# Shaping a minibinder for a winged helix-turn-helix regulator

The target is a winged helix-turn-helix transcriptional regulator from Nocardioides.

Target sequence: MFEVQDVRLDPASRRAWRDDREILLSRKEFDLVLALISKAGSVVTRDELMRDVWNATFWTSSKTIDVHLGWVRRKFGDDTRHPTLITTVRGQGLRFETTAPVNA

Starting binder sequence: QDEEDFEDDIALLRDFIREPVEAYERLGRISGGGSRETLVAFLRSLFDDEHAALPLEVFEEIISENQ

Predicted complex (target, then binder):
């Protein structure tokens, strides 16, 4: 069980919650969140995500990460313009934040 | 609200799908039998079943617009 901010994610049951509300994630959405929350506070590179979630190889754009991130953010109620859960670290990857950014 | 989020999703999908469409056009168009089925299978492999219809619809729209 991972618990970061108000998010809980259980790898054994493949279930996720924000606060007391269960968040229904698809398989790749769950795997994306799992890859990030398991390393909360650290950047997970786009190459790591493509390898770990998509098993991506030949000429696959990592932009599919951004598509799935948008769906994940909406399901968690996180704003894409001022995210508090998962942030994009420009030129590097994504990070599950251990605390919400205080000054936007 | 939901309509704005749906439009944002479409924009991201179009941006993502444009690259494989361009590759499909370069690699398969000359033969006339291109790898459309291969590209469709590839796109389906990137998205879970509950999401797969939308990327394919966007793919078809882009192909149609480029003709």
């Amino acid at each position: 069980m991972f618990e970061v901010q108000d998010v809980r994610l259980d790898p054994a049951s493949r279930r996720a919650w924000r606060d007391d509300r269960e968040i229904l994630l698809s398989r790749k959405e769950f795997d994306l969140v799992l890859a990030l929350i398991s390393k909360a506070g650290s950047v997970v590179t786009r190459d790591e995500l493509m390898r770990d979630v998509w098993n991506a190889t030949f000429w696959t754009s990592s932009k599919t990460i951004d598509v799935h991130l948008g769906w994940v953010r909406r399901k968690f109620g996180d704003d894409t313009r001022h995210p508090t859960l998962i942030t994009t670290v420009r030129g590097q990857g994504l990070r599950f934040e251990t605390t919400a950014p205080v000054n936007a | 609200q939901d309509e704005e989020d749906f439009e944002d999703d479409i924009a991201l999908l179009r941006d993502f799908i444009r690259e494989p469409v361009e590759a499909y056009e370069r690699l398969g168009r000359i033969s006339g039998g291109g790898s459309r089925e291969t590209l469709v299978a590839f796109l389906r492999s990137l998205f879970d079943d509950e999401h797969a219809a939308l990327p394919l619809e966007v793919f078809e729209e882009i192909i149609s617009e480029n003709q």

Every structure and binding outcome here is a computed prediction, and none has been measured in an assay.

## The binder's hydrophobic contacts

If the binder is given L to V at position 46 and F to Y at position 47, it is predicted to bind the target worse. In the starting design, its L46 rests against target W54 and its F47 against target H68 and W71. The mutant cannot be placed reliably on the target, so neither swap can be singled out. The starting design remains the parent sequence, on which the next mutant is built.

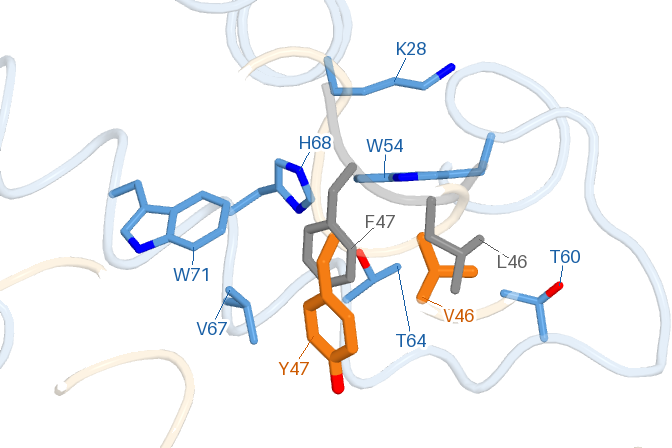
L to V at position 46 and F to Y at position 47 near target W54, H68 and W71, with old side chains gray, new ones orange and target residues blue. In every panel, a dashed line is a polar contact in that particular model; the text counts only contacts that most of the models share.

Computed for F to H at position 42 with F to Y at position 47: weaker binding. The parent's F42 lies against target T60, and both swaps make a greasy ring more polar. That may be the cost, but the mutant's position is too uncertain to tell.

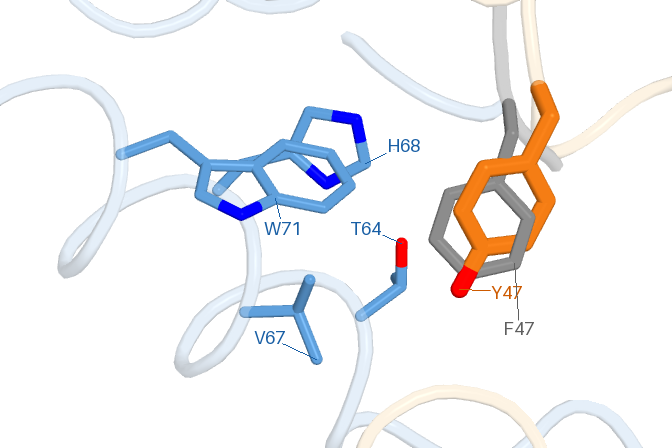
F to Y at position 47, beside target T64, V67, H68 and W71.

Once F to L at position 16 is paired with F to Y at position 47, binding is expected to decrease. The parent's F16 spans target S61, K63 and T64, while the mutant has no dependable contacts to compare. Tyrosine is common to these three mutants but never appears alone, so its own effect is unresolved.

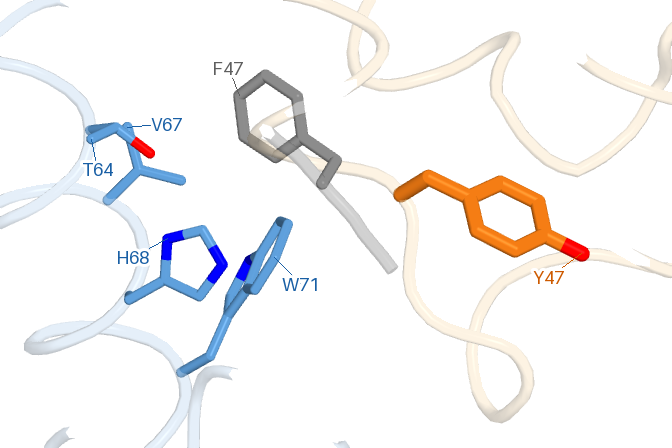
F to Y at position 47 in this mutant, with target T64, V67, H68 and W71.

## Along the binder's first helix

F to E at position 6 and D to I at position 9 are together expected to raise affinity. Binder D9 hydrogen-bonds to target W71 and forms a salt bridge with target R74, whereas I9 nestles against target G70 and W71. Binder E6 supplies a bridge to R74 from a position that had no steady contact. The pair seems to add hydrophobic packing while preserving a charge partner for the arginine, and both swaps enter the parent sequence.

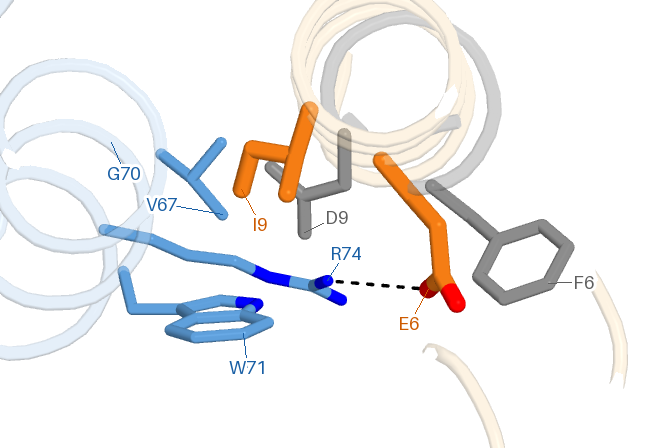
D to I at position 9 and F to E at position 6, near target G70, W71 and R74.

As a result of L to A at position 13 and D to A at position 15, much of the predicted affinity is lost. The parent's L13 touches target V67, and its D15 pairs with target K63. Alanine is probably too short for the first role and has no charge for the second, though the mutant yields no trustworthy complex to check.

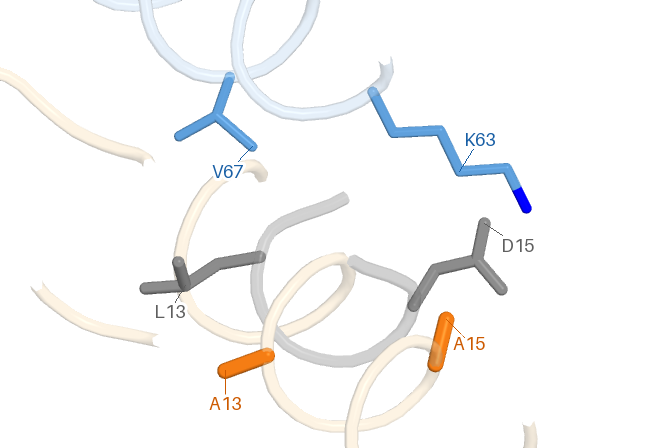
L to A at position 13 and D to A at position 15, overlaid on the parent's pose beside target K63 and V67.

Following D to K at position 2 and F to S at position 42, modelled binding is sharply reduced. Binder D2 only grazes target R74, while binder F42 sits on target T60. No convincing arrangement emerges for the mutant; a positive charge near arginine and the loss of a large ring are both plausible causes.

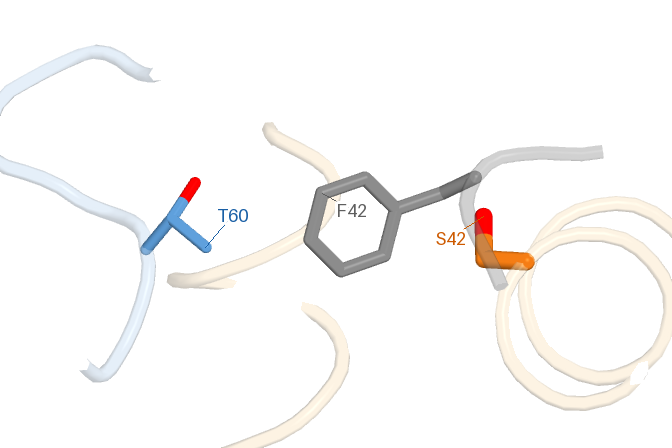
F to S at position 42, overlaid on the parent's pose beside target T60.

If the binder is given P to E at position 20 and Y to F at position 24, it is predicted to bind better. Where the proline had no steady contact, binder E20 leans on target T60 and hydrogen-bonds to the backbone of target S61. Position 24 has no lasting partner either way, and binder D15 loses its bridge to target K63. Removing a proline may also steady the helix, though the swaps cannot be credited separately. Both are carried forward.

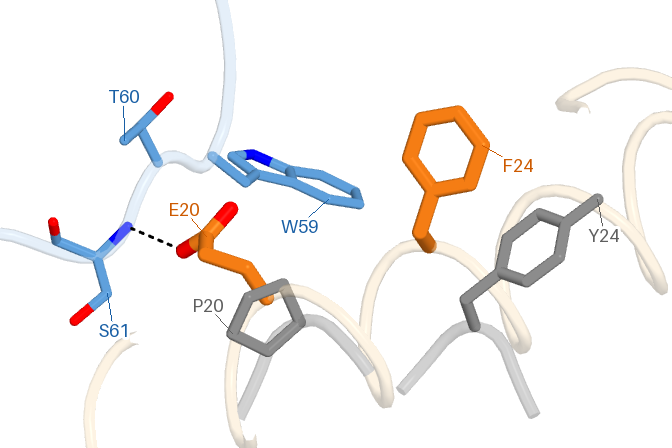
P to E at position 20 and Y to F at position 24, with target W59, T60 and S61.

Computed for E to D at position 6 with F to K at position 16: far weaker binding. Binder D6 keeps the bridge to target R74. Binder K16 hydrogen-bonds to target T60 and the S61 backbone, but gives up the ring's contact with target T64 and brings a positive charge beside target K63. The new hydrogen bonds are probably poor compensation for aromatic packing.

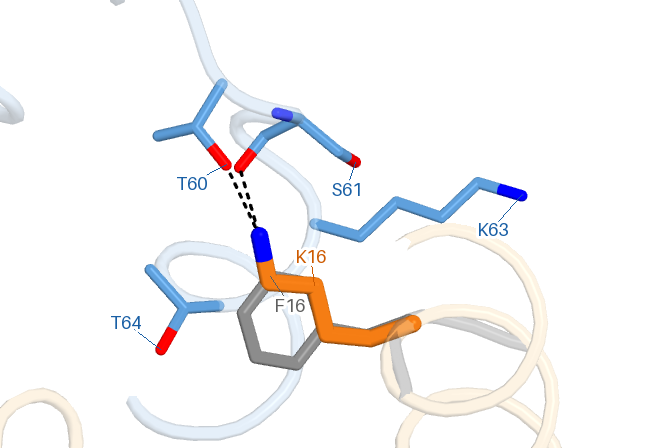
F to K at position 16, among target T60, S61, K63 and T64.

## Around the target's W54 and W59

Once L to W at position 27 and E to W at position 50 are introduced, binding is expected to fall far below that of the parent sequence. The parent's L27 touches target W59, and its E50 contacts target S26 and bridges to K75, despite the target's like-charged E29 nearby. The mutant finds no clear placement, perhaps because of the added bulk or the missing charge.

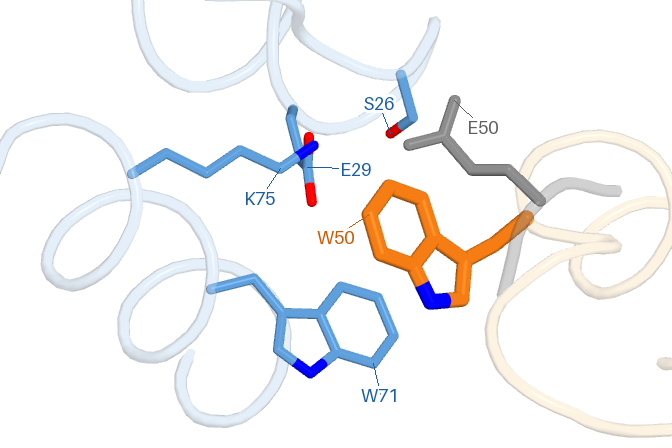
E to W at position 50, near target S26, E29, W71 and K75.

D to E at position 15 and E to K at position 20 are expected to lower affinity greatly. Binder E15 gains a salt bridge with target K63, but binder K20 only brushes target W59, T60 and S61, without the glutamate's backbone hydrogen bond. Binder F42 also comes away from target T60. A positive charge may be unwelcome at this loop, which lies close to target K63.

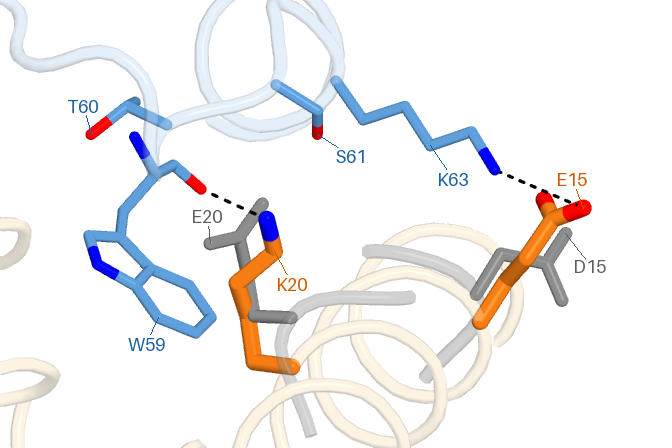
E to K at position 20 and D to E at position 15, facing target W59, T60, S61 and K63.

As a result of Q to P at position 1 and L to V at position 46, predicted affinity is neither clearly gained nor lost. Binder P1 picks up a contact with target R74. Binder V46 keeps the packing and backbone hydrogen bond with target W54, loses a bond to target H68 and touches target T64. A smaller hydrophobic side chain appears adequate, but the parent sequence stays as it is.

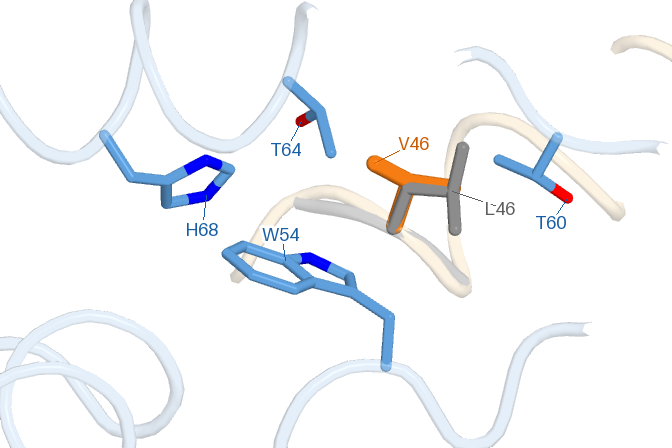
L to V at position 46, beside target W54, T60, T64 and H68.

Following F to L at position 42 and L to A at position 46, computed binding is essentially unaltered. Binder position 42 trades target T60 for F58, while binder A46 touches target W59 and keeps its backbone bond to target W54. The binder's F16 and E20 now reach W59 too, so repacking may offset the smaller side chains. Neither swap is kept.

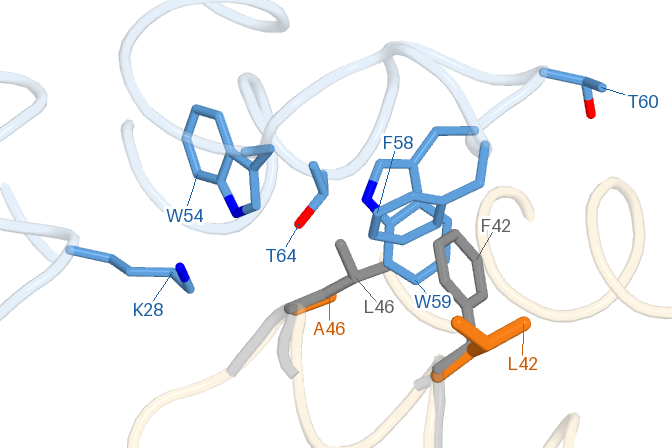
L to A at position 46 and F to L at position 42, near target W54, F58, W59 and T60.

If the binder is given E to W at position 20 alone, it is expected to bind about as well as before. Tryptophan merely skims target T60 and lacks the hydrogen bond to target S61. That suggests the bond is dispensable, and that its loss alone does not explain the earlier K20 mutant. The parent sequence retains E20.

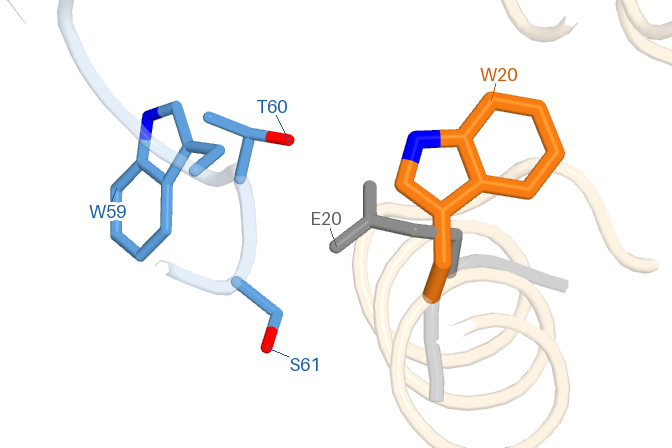
E to W at position 20, next to target W59, T60 and S61.

## The target's D66 and the S26 edge

Computed for L to F at position 12 with L to S at position 46: weaker binding. Binder F12 lies against target D66, as the leucine does. Binder S46 keeps the backbone bond to target W54 but no longer packs against it. Losing that nonpolar contact may be the cost, even though binder D5 gains a hydrogen bond to target T80.

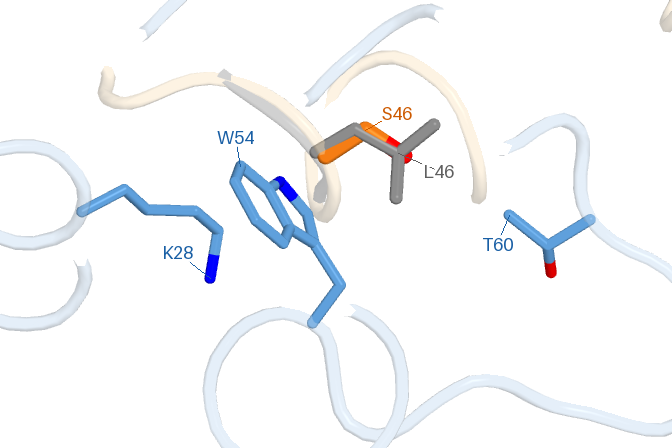
L to S at position 46, with target K28, W54 and T60.

Once D to E at position 48 and E to Q at position 50 are made, binding is expected to decrease steeply. The parent's D48 fits against target S26, R27 and K28, hydrogen-bonding to the serine and to the backbone of the other two. A longer side chain could spoil that geometry, and glutamine cannot reproduce binder E50's salt bridge to target K75. With no reliable model of the bound mutant, both explanations remain open.

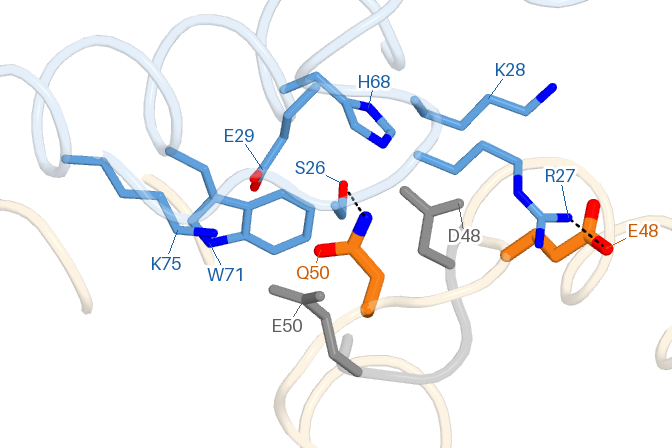
D to E at position 48 and E to Q at position 50, near target S26, R27, K28, E29 and K75.

L to D at position 12 is expected to lower affinity by a wide margin. Leucine rests on target D66, whereas aspartate holds no steady contact, probably because the two negative charges repel. The disruption spreads along the helix: binder E6, L13 and F16 lose their respective contacts with target R74, V67 and S61.

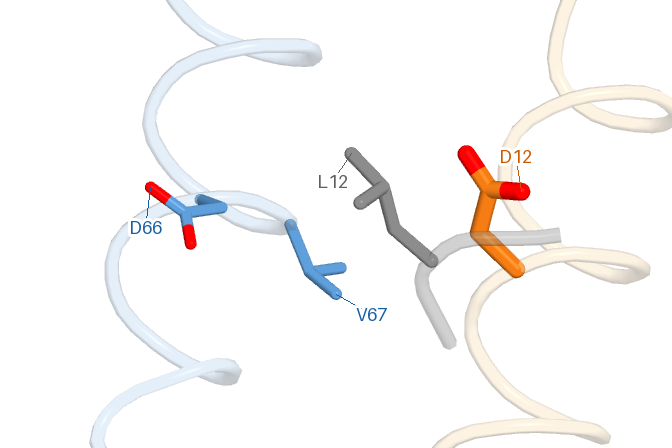
L to D at position 12, opposite target D66 and V67.

## The binder's third helix, its preceding loop and the first helix

As a result of P to M at position 55, a great deal of predicted affinity is gained. Neither residue makes steady contact with the target, and binder E50 stops packing against target S26, so the contacts do not explain the gain. Replacing proline may help the third helix hold its shape. M55 joins the parent sequence.

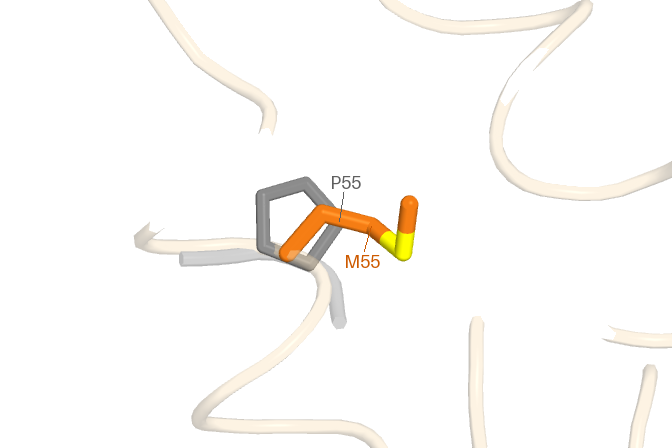
P to M at position 55, with no target residue close enough to draw.

Following A to R at position 23 and F to Y at position 47, modelled binding is about the same. Unlike the alanine, binder R23 reaches the target, hydrogen-bonding to the backbone of W59. Binder Y47 keeps target H68 and W71, touches target V67 and hydrogen-bonds to target T64. Tyrosine evidently can fit in this setting, but the extra contacts bring no clear benefit, and neither swap is kept.

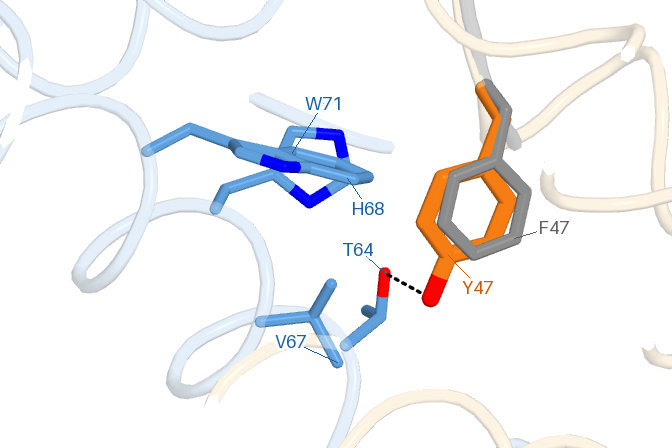
F to Y at position 47, among target T64, V67, H68 and W71.

If the binder is given L to A at position 12 and A to R at position 23, it is predicted to bind much as the parent sequence does. Binder A12 touches target V67 instead of D66, and binder R23 gains a contact with target W59. This suggests that aspartate's trouble at position 12 is charge more than size, although the arginine could be masking a loss. The parent sequence is unchanged.

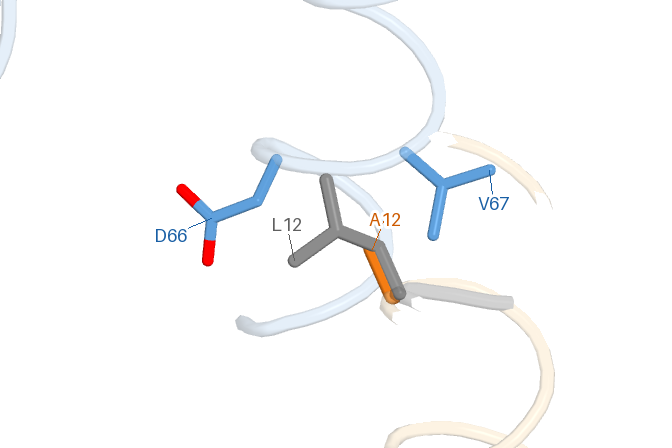
L to A at position 12, beside target D66 and V67.

## The interface as a whole

The best design overall is predicted to bind far better than the start, with a confidently modelled interface. It carries F to E at position 6, D to I at position 9, P to E at position 20, Y to F at position 24 and P to M at position 55.

Final binder sequence: QDEEDEEDIIALLRDFIREEVEAFERLGRISGGGSRETLVAFLRSLFDDEHAALMLEVFEEIISENQ

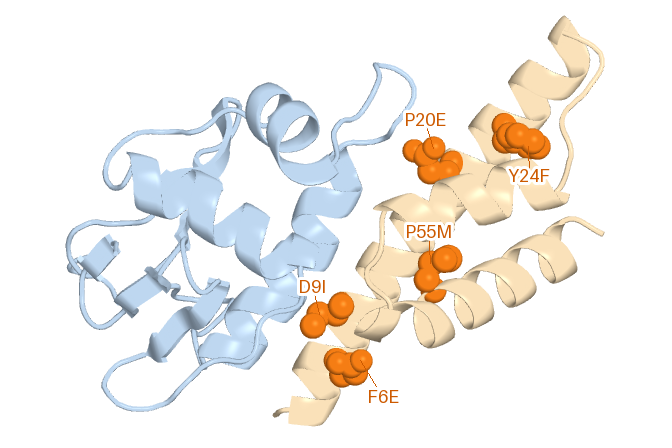
The whole final complex, with the target pale blue, the binder pale orange and the side chains that differ from the start as orange spheres.

The predictions favor a hydrophobic face on the binder's first helix, with I9, L13 and an aromatic F16 covering the target from W71 back to T60. Acidic residues flank it: binder E6 pairs with target R74, and binder E19 with target K63.

Elsewhere, they favor nonpolar side chains at binder positions 42 and 46, where smaller ones can serve, and an aromatic ring at 47 against target H68 and W71. A short aspartate at 48 suits the target's S26 to K28 stretch, and a glutamate at 50 pairs with target K75, though neither is tested alone. Binder H51, never varied, links target E29 and W71. Helices without proline at 20 and 55 are also favored, even though position 55 makes no steady target contact.

The predictions argue most directly against aspartate at binder position 12, opposite target D66. Paired swaps also caution against lysine at 16 or 20, serine at 42 or 46, alanine at both 13 and 15, and tryptophan at both 27 and 50.